Client: How does a binder grip a helical surface where acidic and basic side chains surround a small patch of leucines and prolines? The target is the bacterial acetyltransferase YpeA: MEPAPLSAIREFRPEDYETVRALWVRAGLALRPGDDLPDLLRFVERNPGLFLVAERDGEIVGTVMGADDGRRGWVYHLAVEPRLQGRGIGRRLMAEVEARLAARGVPKVNLHVAEGNERVVGFYRRLGYEPGGARMLGKYLR

My starting minibinder has 85 residues: MTANQMIIKQYLAGRRIYRGIDPKKAFKEFKKVLKEFKKKVKKGEITEKQKDENIRFYEWLIQQNAGKNPDFVKLLQDAIKFLKQ

Co-folded model of the target and the binder:
């Protein structure tokens, strides 16, 4: 049996919502339509096993949201507690969500990085992600 | 109990209803939480944003019960009407 890591990874539970939302704010994520509790519950129902949290000493210290849209995998809201960044928590979260997406038969995983955030691009490149040539365009339908 | 705690309880009960896991008990649990929520709405303790969140939540639950559980669907439709008044 493998010993428990300092940051154990498990699935998001609805009771985690307030803690996770607060972590997202501390980590500098802009919360948008789709980030309220009912939206996250819908996300979990569509993507079972892909919304993951990292725990350390009973506290949630990181998140990752994986999605499978039937064609590609996606990653949203990779977040790590700011004071704990640079310790491999994000890499472990990505490895776990990628493994789960691969087990579902997903052939490629995409994500978005805010323009000008070269540190985050570097993080993903070390994990094997390549910058694409495409621009992201979005439209709110509500 | 907070608005979000009520959504969580309703989600767990509602999921049992549309999955057919002890649905009579789950329906009773759902109604109990909904009654508490309506009471807080009448007391002005629920914001317009929270009302909108619950409307979207109930609409989603109705979709999960397409063609099934007519008493539950009716309960949800009435709850939406209550929130929109």
């Amino acid at each position: 049996m493998e010993p428990a890591p300092l940051s154990a990874i498990r699935e998001f539970r609805p009771e985690d919502y307030e803690t996770v939302r607060a972590l997202w704010v501390r980590a500098g994520l802009a919360l948008r339509p789709g980030d309220d509790l009912p939206d996250l519950l819908r996300f979990v129902e569509r993507n079972p096993g892909l919304f993951l949290v990292a725990e350390r000493d009973g506290e949630i210290v990181g998140t990752v949201m994986g999605a499978d849209d039937g064609r590609r995998g996606w990653v949203y809201h990779l977040a790590v507690e700011p004071r704990l960044q640079g310790r491999g928590i994000g890499r472990r979260l990505m490895a776990e969500v990628e493994a789960r997406l691969a087990a579902r038969g997903v052939p490629k995983v995409n994500l978005h990085v805010a323009e000008g955030n070269e540190r985050v691009v570097g993080f993903y490149r070390r994990l094997g992600y390549e910058p694409g040539g495409a621009r992201m365009l979005g439209k709110y339908l509500r | 109990m907070t608005a979000n705690q009520m959504i969580i309880k309703q989600y767990l009960a509602g999921r049992r209803i549309y999955r057919g896991i002890d649905p009579k008990k789950a329906f009773k649990e759902f109604k109990k939480v909904l009654k508490e929520f309506k009471k807080k709405v009448k007391k002005g303790e629920i914001t317009e944003k929270q009302k909108d969140e619950n409307i979207r939540f109930y609409e989603w639950l109705i979709q999960q019960n397409a063609g099934k559980n007519p008493d539950f669907v009716k309960l949800l439709q009435d709850a939406i009407k209550f929130l929109k008044q």

Consultant: It has to cover that patch while accommodating the charges. Binder helices 1 and 3 lie across target P14, L37, P38 and L41, with target E15, D36, D39, R42 and E45 nearby. All structures and binding effects here are computed, not measured, and may be mistaken.

Client: True or false: the binder's R15F variant binds less tightly than the starting design.

Consultant: True, far less tightly by prediction, with no reliable placement on the target. Phenylalanine cannot keep this helix 1 arginine's salt bridge to target E45, though that alone may not explain the drop.

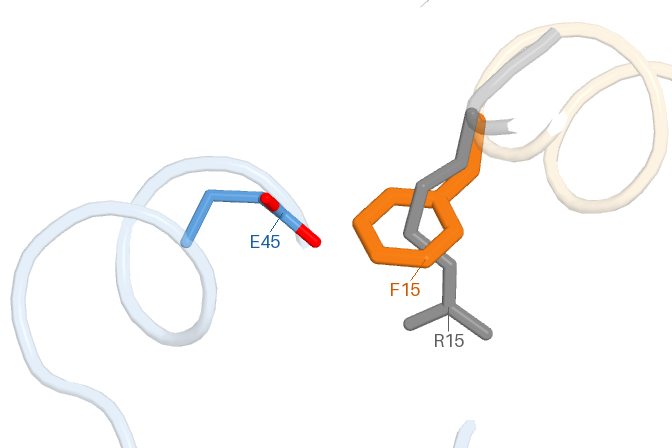
R15F overlaid on the earlier pose beside target E45, with old side chains gray, new ones orange and target residues blue. These views use one predicted model apiece and draw its polar contacts as dashes; the description keeps to bonds found in a majority of the models.

Client: Does L12Y reduce affinity?

Consultant: No, predicted affinity rises sharply, making this the current lead. Leucine on helix 1 only grazes target E15. Tyrosine rests against target P14 and E15 and hydrogen-bonds to E15, probably gaining from both ring and hydroxyl.

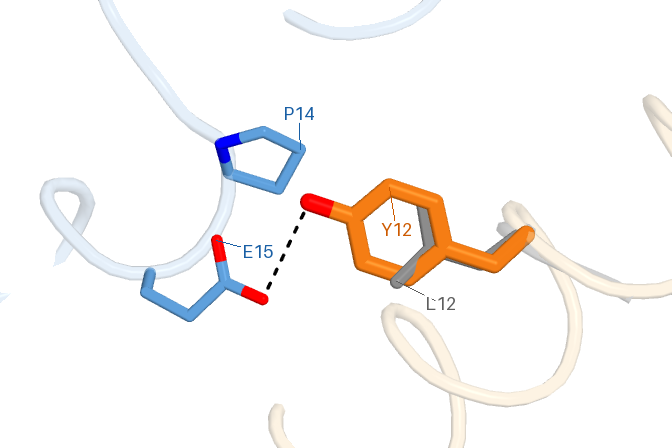
L12Y with target P14 and E15.

Client: Is Y11H/R56Y an improvement on the current lead?

Consultant: No, a large predicted step backward, with no dependable pose. In the lead, binder Y11 covers target P14 and L41 and hydrogen-bonds to E45, while binder R56 on helix 3 pairs with target D36 and D39. Either replacement could be responsible.

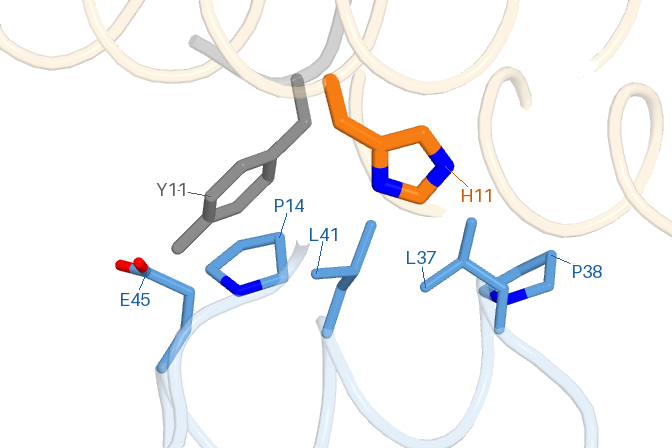
Y11H overlaid on the earlier pose, with target P14, L37, P38, L41 and E45.

Client: Might Y12L/Y18A/L75V/Q77E bind more poorly?

Consultant: Yes, much poorer binding is expected. Binder position 12 again scarcely reaches target E15, and alanine drops the hydrogen bond from binder Y18 to target E45. The two helix 4 positions stay off the interface. Undoing L12Y is a likely contributor.

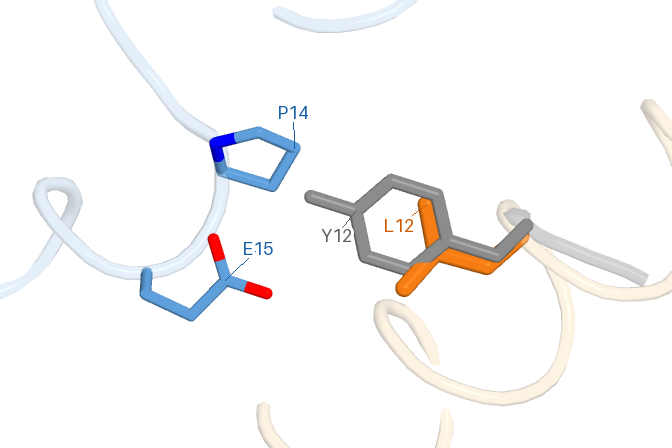
Y12L with target P14 and E15.

Client: Is I7M/W60L harmful or helpful to the complex?

Consultant: Helpful, as modelled, and it becomes the current lead. Methionine keeps isoleucine's contacts with target L37 and P38 and adds L41. Leucine on helix 3 meets target L41 and R42, where tryptophan met R42 and E45. Binder F57 also reaches target L41, and binder Q63 hydrogen-bonds to target R42. Better coverage of the leucine seems to outweigh losing the links from binder R15, Y18 and R19 to target E45.

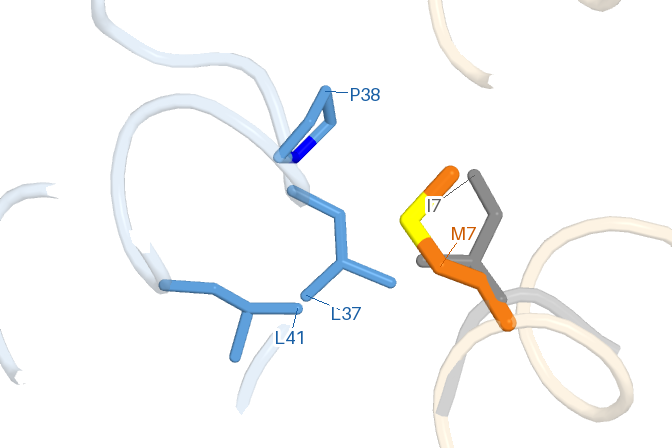
I7M with target L37, P38 and L41.

Client: Classify Y11F/R56A as affinity-enhancing, affinity-reducing or neutral.

Consultant: Strongly affinity-reducing, by prediction. Phenylalanine preserves the packing but lacks the hydroxyl that bonds to target E45. Alanine still touches target P38 but gives up the salt bridges to D36 and D39. These polar losses probably matter, although their shares are unknown.

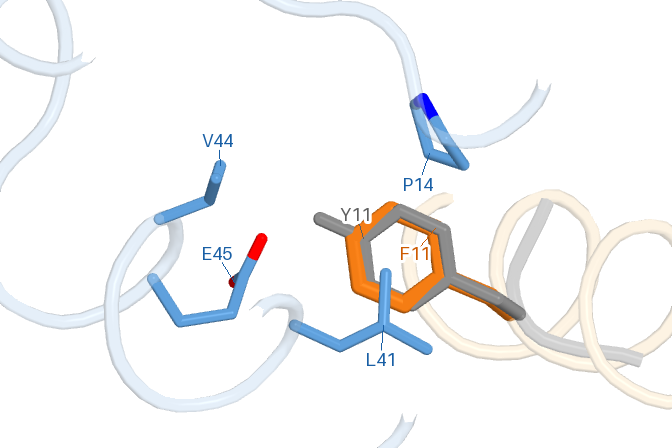
Y11F with target P14, L41, V44 and E45.

Client: True or false: Y12L/K49R/R56A/L60V binds less tightly than the current lead.

Consultant: True, with a steep predicted loss and no trustworthy pose. Arginine retains the charge that binder K49 offers target D36, but the other edits remove the tyrosine at target E15, remove the arginine at D36 and D39, and shorten the side chain over L41.

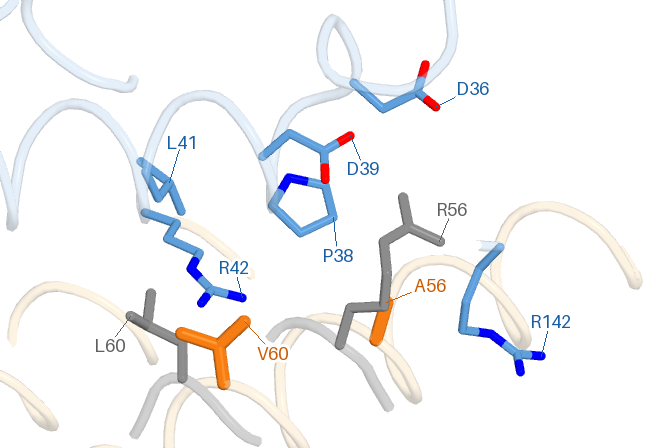
R56A/L60V with target D36, P38, D39, L41, R42 and R142.

Client: Does I8L/Y12V reduce affinity?

Consultant: Yes, greatly, in the prediction. Leucine keeps target P14 and L37 but loses E15, valine makes no lasting contact, and binder M7 slips off target L41. Helix 1 appears to lose much of its hold.

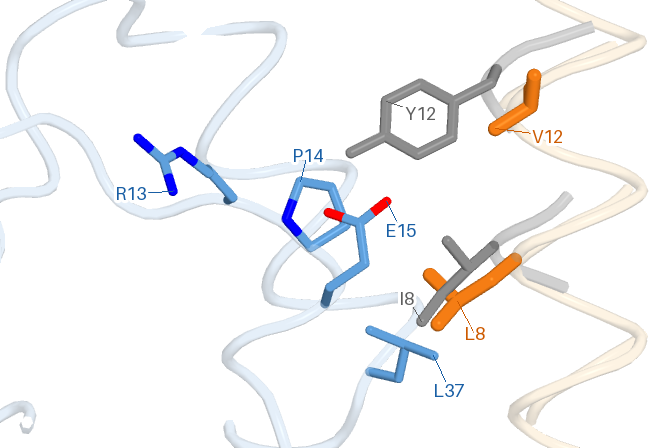
I8L/Y12V with target R13, P14, E15 and L37.

Client: Is D22E/Q50E/L61F/Q63E an improvement?

Consultant: Yes, a predicted improvement, and all four edits enter the current lead. Binder position 63 trades a hydrogen bond to target R42 for salt bridges to R42 and R46, and binder R15 regains target E45. The other edited positions make no consistent target contact. Charge pairing is a plausible cause, but Q63E is not isolated.

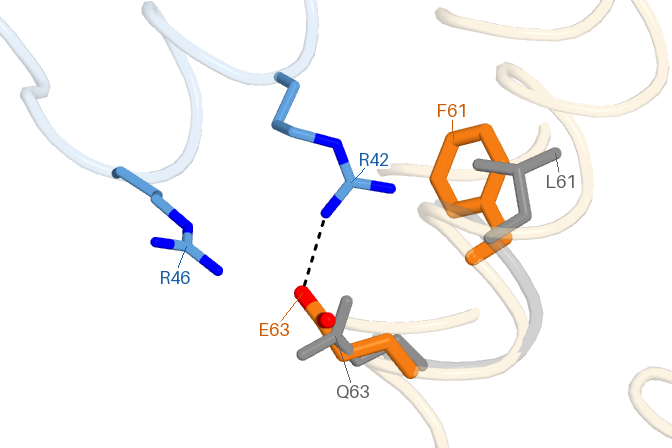
Q63E/L61F with target R42 and R46.

Client: Might Q64F bind more poorly?

Consultant: Yes, poorer binding is expected. The helix 3 glutamine hydrogen-bonds to target E45, whereas phenylalanine merely leans on it, and binder L60 loses its contact there. That carboxylate seems to prefer a donor at this position.

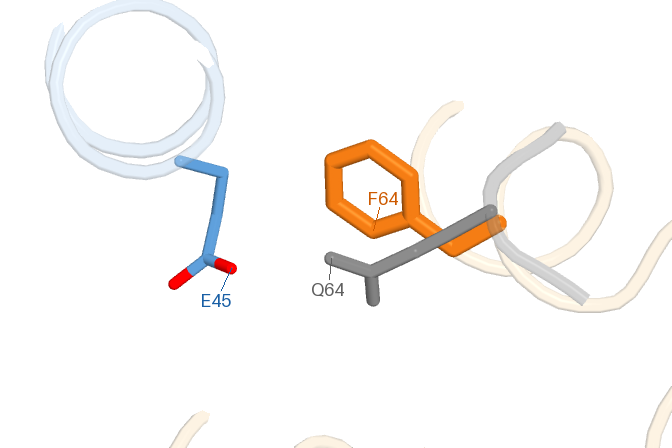
Q64F with target E45.

Client: Is Y11W/N54F/L60W/E63Q harmful or helpful?

Consultant: Harmful, as computed. Binder W11 adds target V44 but loses the hydrogen bond to E45. Binder W60 misses target L41, Q63 forfeits both salt bridges, and F54 stays off the interface. The extra packing apparently cannot repay these losses.

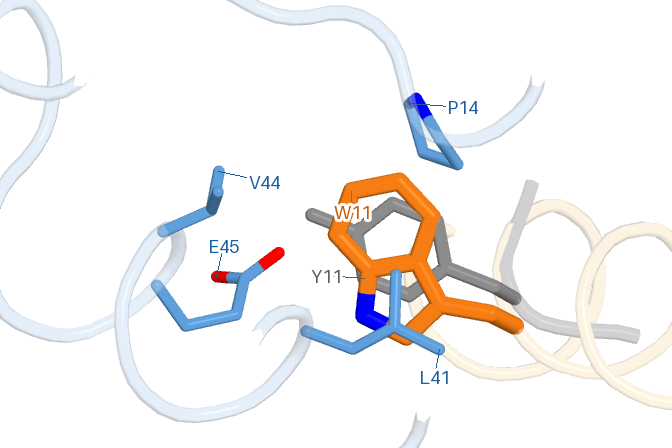
Y11W with target P14, L41, V44 and E45.

Client: How would you classify N4F/M7F/Y12I/Q64K?

Consultant: As heavily affinity-reducing in the model, with the pose uncertain. It replaces binder N4, Y12 and Q64, which hydrogen-bond to target E18, E15 and E45 respectively, and puts a rigid ring where methionine fits against target L37, P38 and L41. No single edit can be blamed.

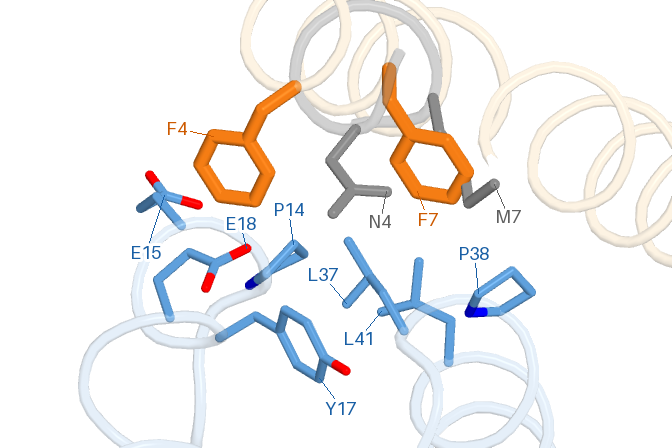
M7F/N4F with target P14, E15, Y17, E18, L37, P38 and L41.

Client: True or false: L60E binds less tightly.

Consultant: True, far less tightly by prediction, and no convincing pose emerges. Leucine lies against target L41, R42 and E45. Although the arginine offers an opposite charge, glutamate would probably be partly buried beside a leucine and repelled by target E45.

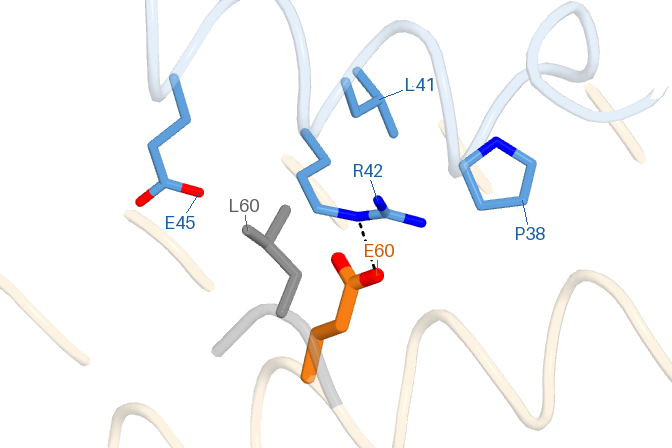
L60E with target P38, L41, R42 and E45.

Client: Does M7I/L60Y reduce affinity?

Consultant: Yes, predicted affinity falls sharply. Isoleucine retains only target L37, and tyrosine touches R42 and E45 but misses L41. Binder F57 also leaves target L41, and binder E63 loses target R42. As with tryptophan, a large ring at position 60 coincides with poorer coverage of that leucine.

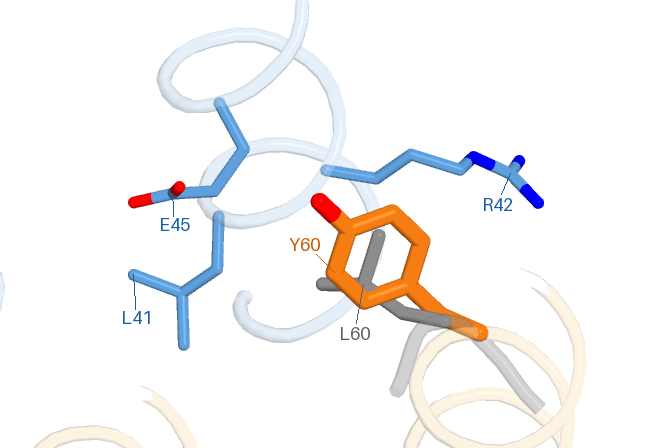
L60Y with target L41, R42 and E45.

Client: Is E63D an improvement?

Consultant: No, it is predicted to be roughly equal, so the lead keeps glutamate. The shorter acid still pairs with target R42 but loses R46, suggesting that the second bridge adds little.

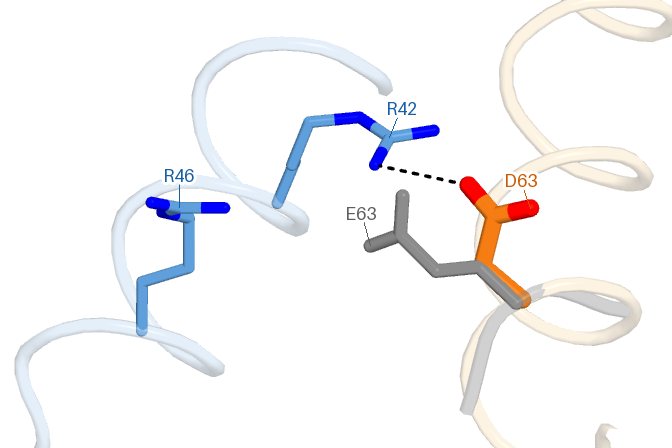
E63D with target R42 and R46.

Client: Might E59R bind more poorly?

Consultant: No, binding should be similar, and the lead stands. Either side chain at this helix 3 position only brushes target R42, which may explain why reversing the charge matters so little.

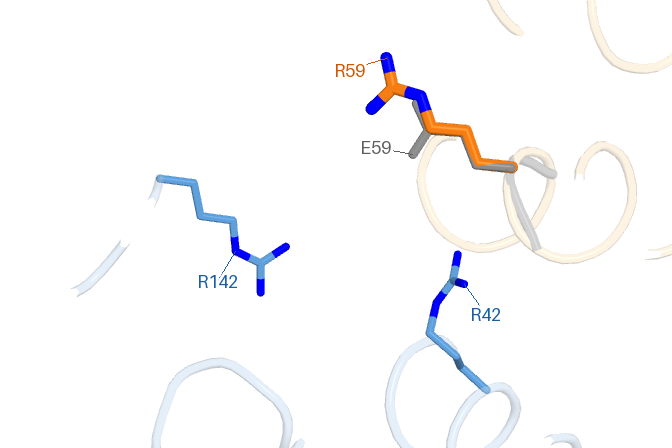
E59R with target R42 and R142.

Client: Is F57V harmful or helpful?

Consultant: Very harmful, as modelled. Valine touches target P38 in place of L41. Binder L60 also loses target L41, and binder E53 stops resting on target D36. The ring probably both covers the leucine and helps seat helix 3.

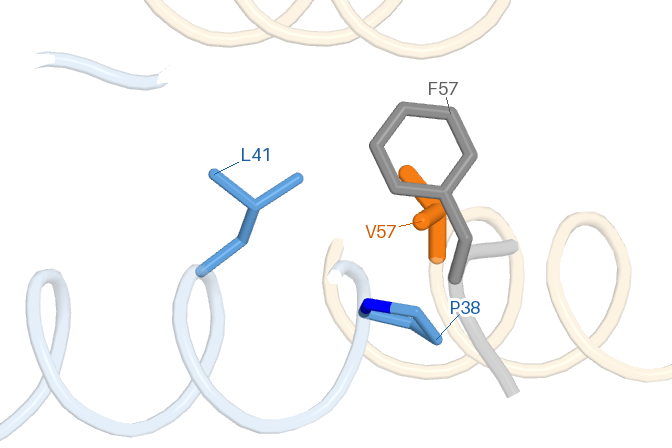
F57V with target P38 and L41.

Client: Classify Y12F/K49Y/E53K/R56K.

Consultant: Severely affinity-reducing, by prediction, with no credible pose. E53K removes an acid near target D36, which looks sensible. However, Y12F removes the hydroxyl that bonds to target E15, K49Y removes a salt bridge to D36, and lysine may not span D36 and D39 as arginine does. Their effects cannot be separated.

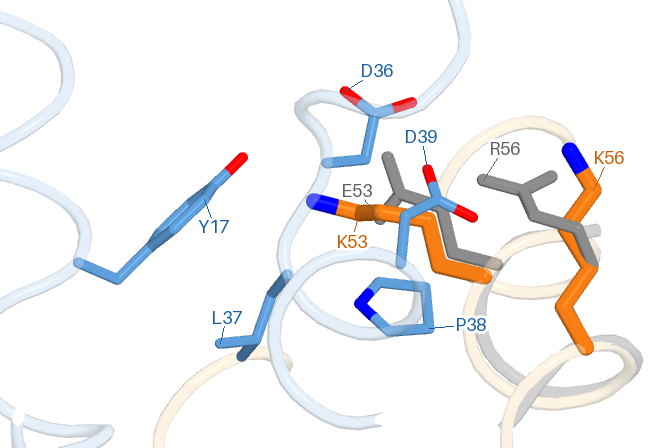
R56K/E53K overlaid on the earlier pose, with target Y17, D36, L37, P38 and D39.

Client: True or false: E59G binds less tightly.

Consultant: False; predicted binding is about equal, and the edit is not kept. The position remains marginal to target R42, and binder R56 loses its packing against target P38 at no evident cost.

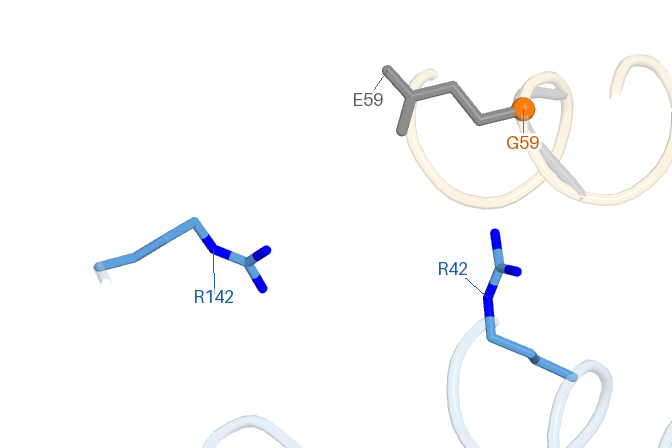
E59G with target R42 and R142.

Client: Which design is best overall, and what does this target want?

Consultant: The best carries I7M/L12Y/D22E/Q50E/W60L/L61F/Q63E. It has a confidently modelled interface and is predicted to bind far better than the start: MTANQMMIKQYYAGRRIYRGIEPKKAFKEFKKVLKEFKKKVKKGEITEKEKDENIRFYELFIEQNAGKNPDFVKLLQDAIKFLKQ

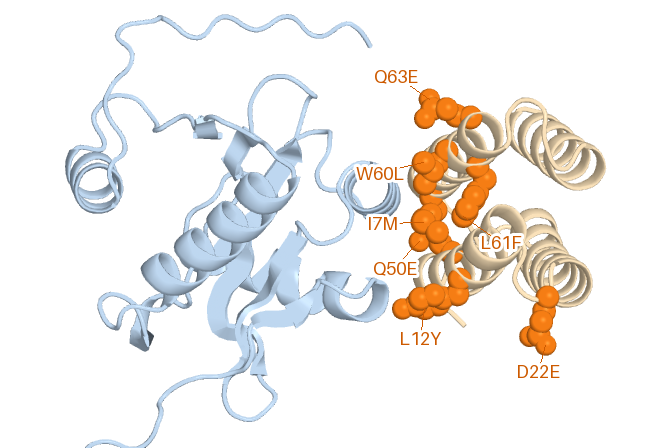
The final complex, target pale blue and binder pale orange, with side chains changed from the start as orange spheres.

The predictions favor a hydrophobic center of binder M7, F57 and L60 over target L41, with binder I8 and Y11 covering target P14. Around it they favor hydrogen-bonding side chains: binder Y12 for target E15, and binder Y11 and Q64 for target E45. They also favor basic binder R15 facing target E45, K49 and R56 facing the target aspartates, and either acid at position 63 facing target R42. The evidence is clearest for binder positions 12, 15, 57, 60 and 64, where lone edits shift the outcome, while position 59 is tolerant. The predictions argue against an acid or large ring at 60, shrinking 57, aliphatic residues at 12, and phenylalanine at 15 or 64.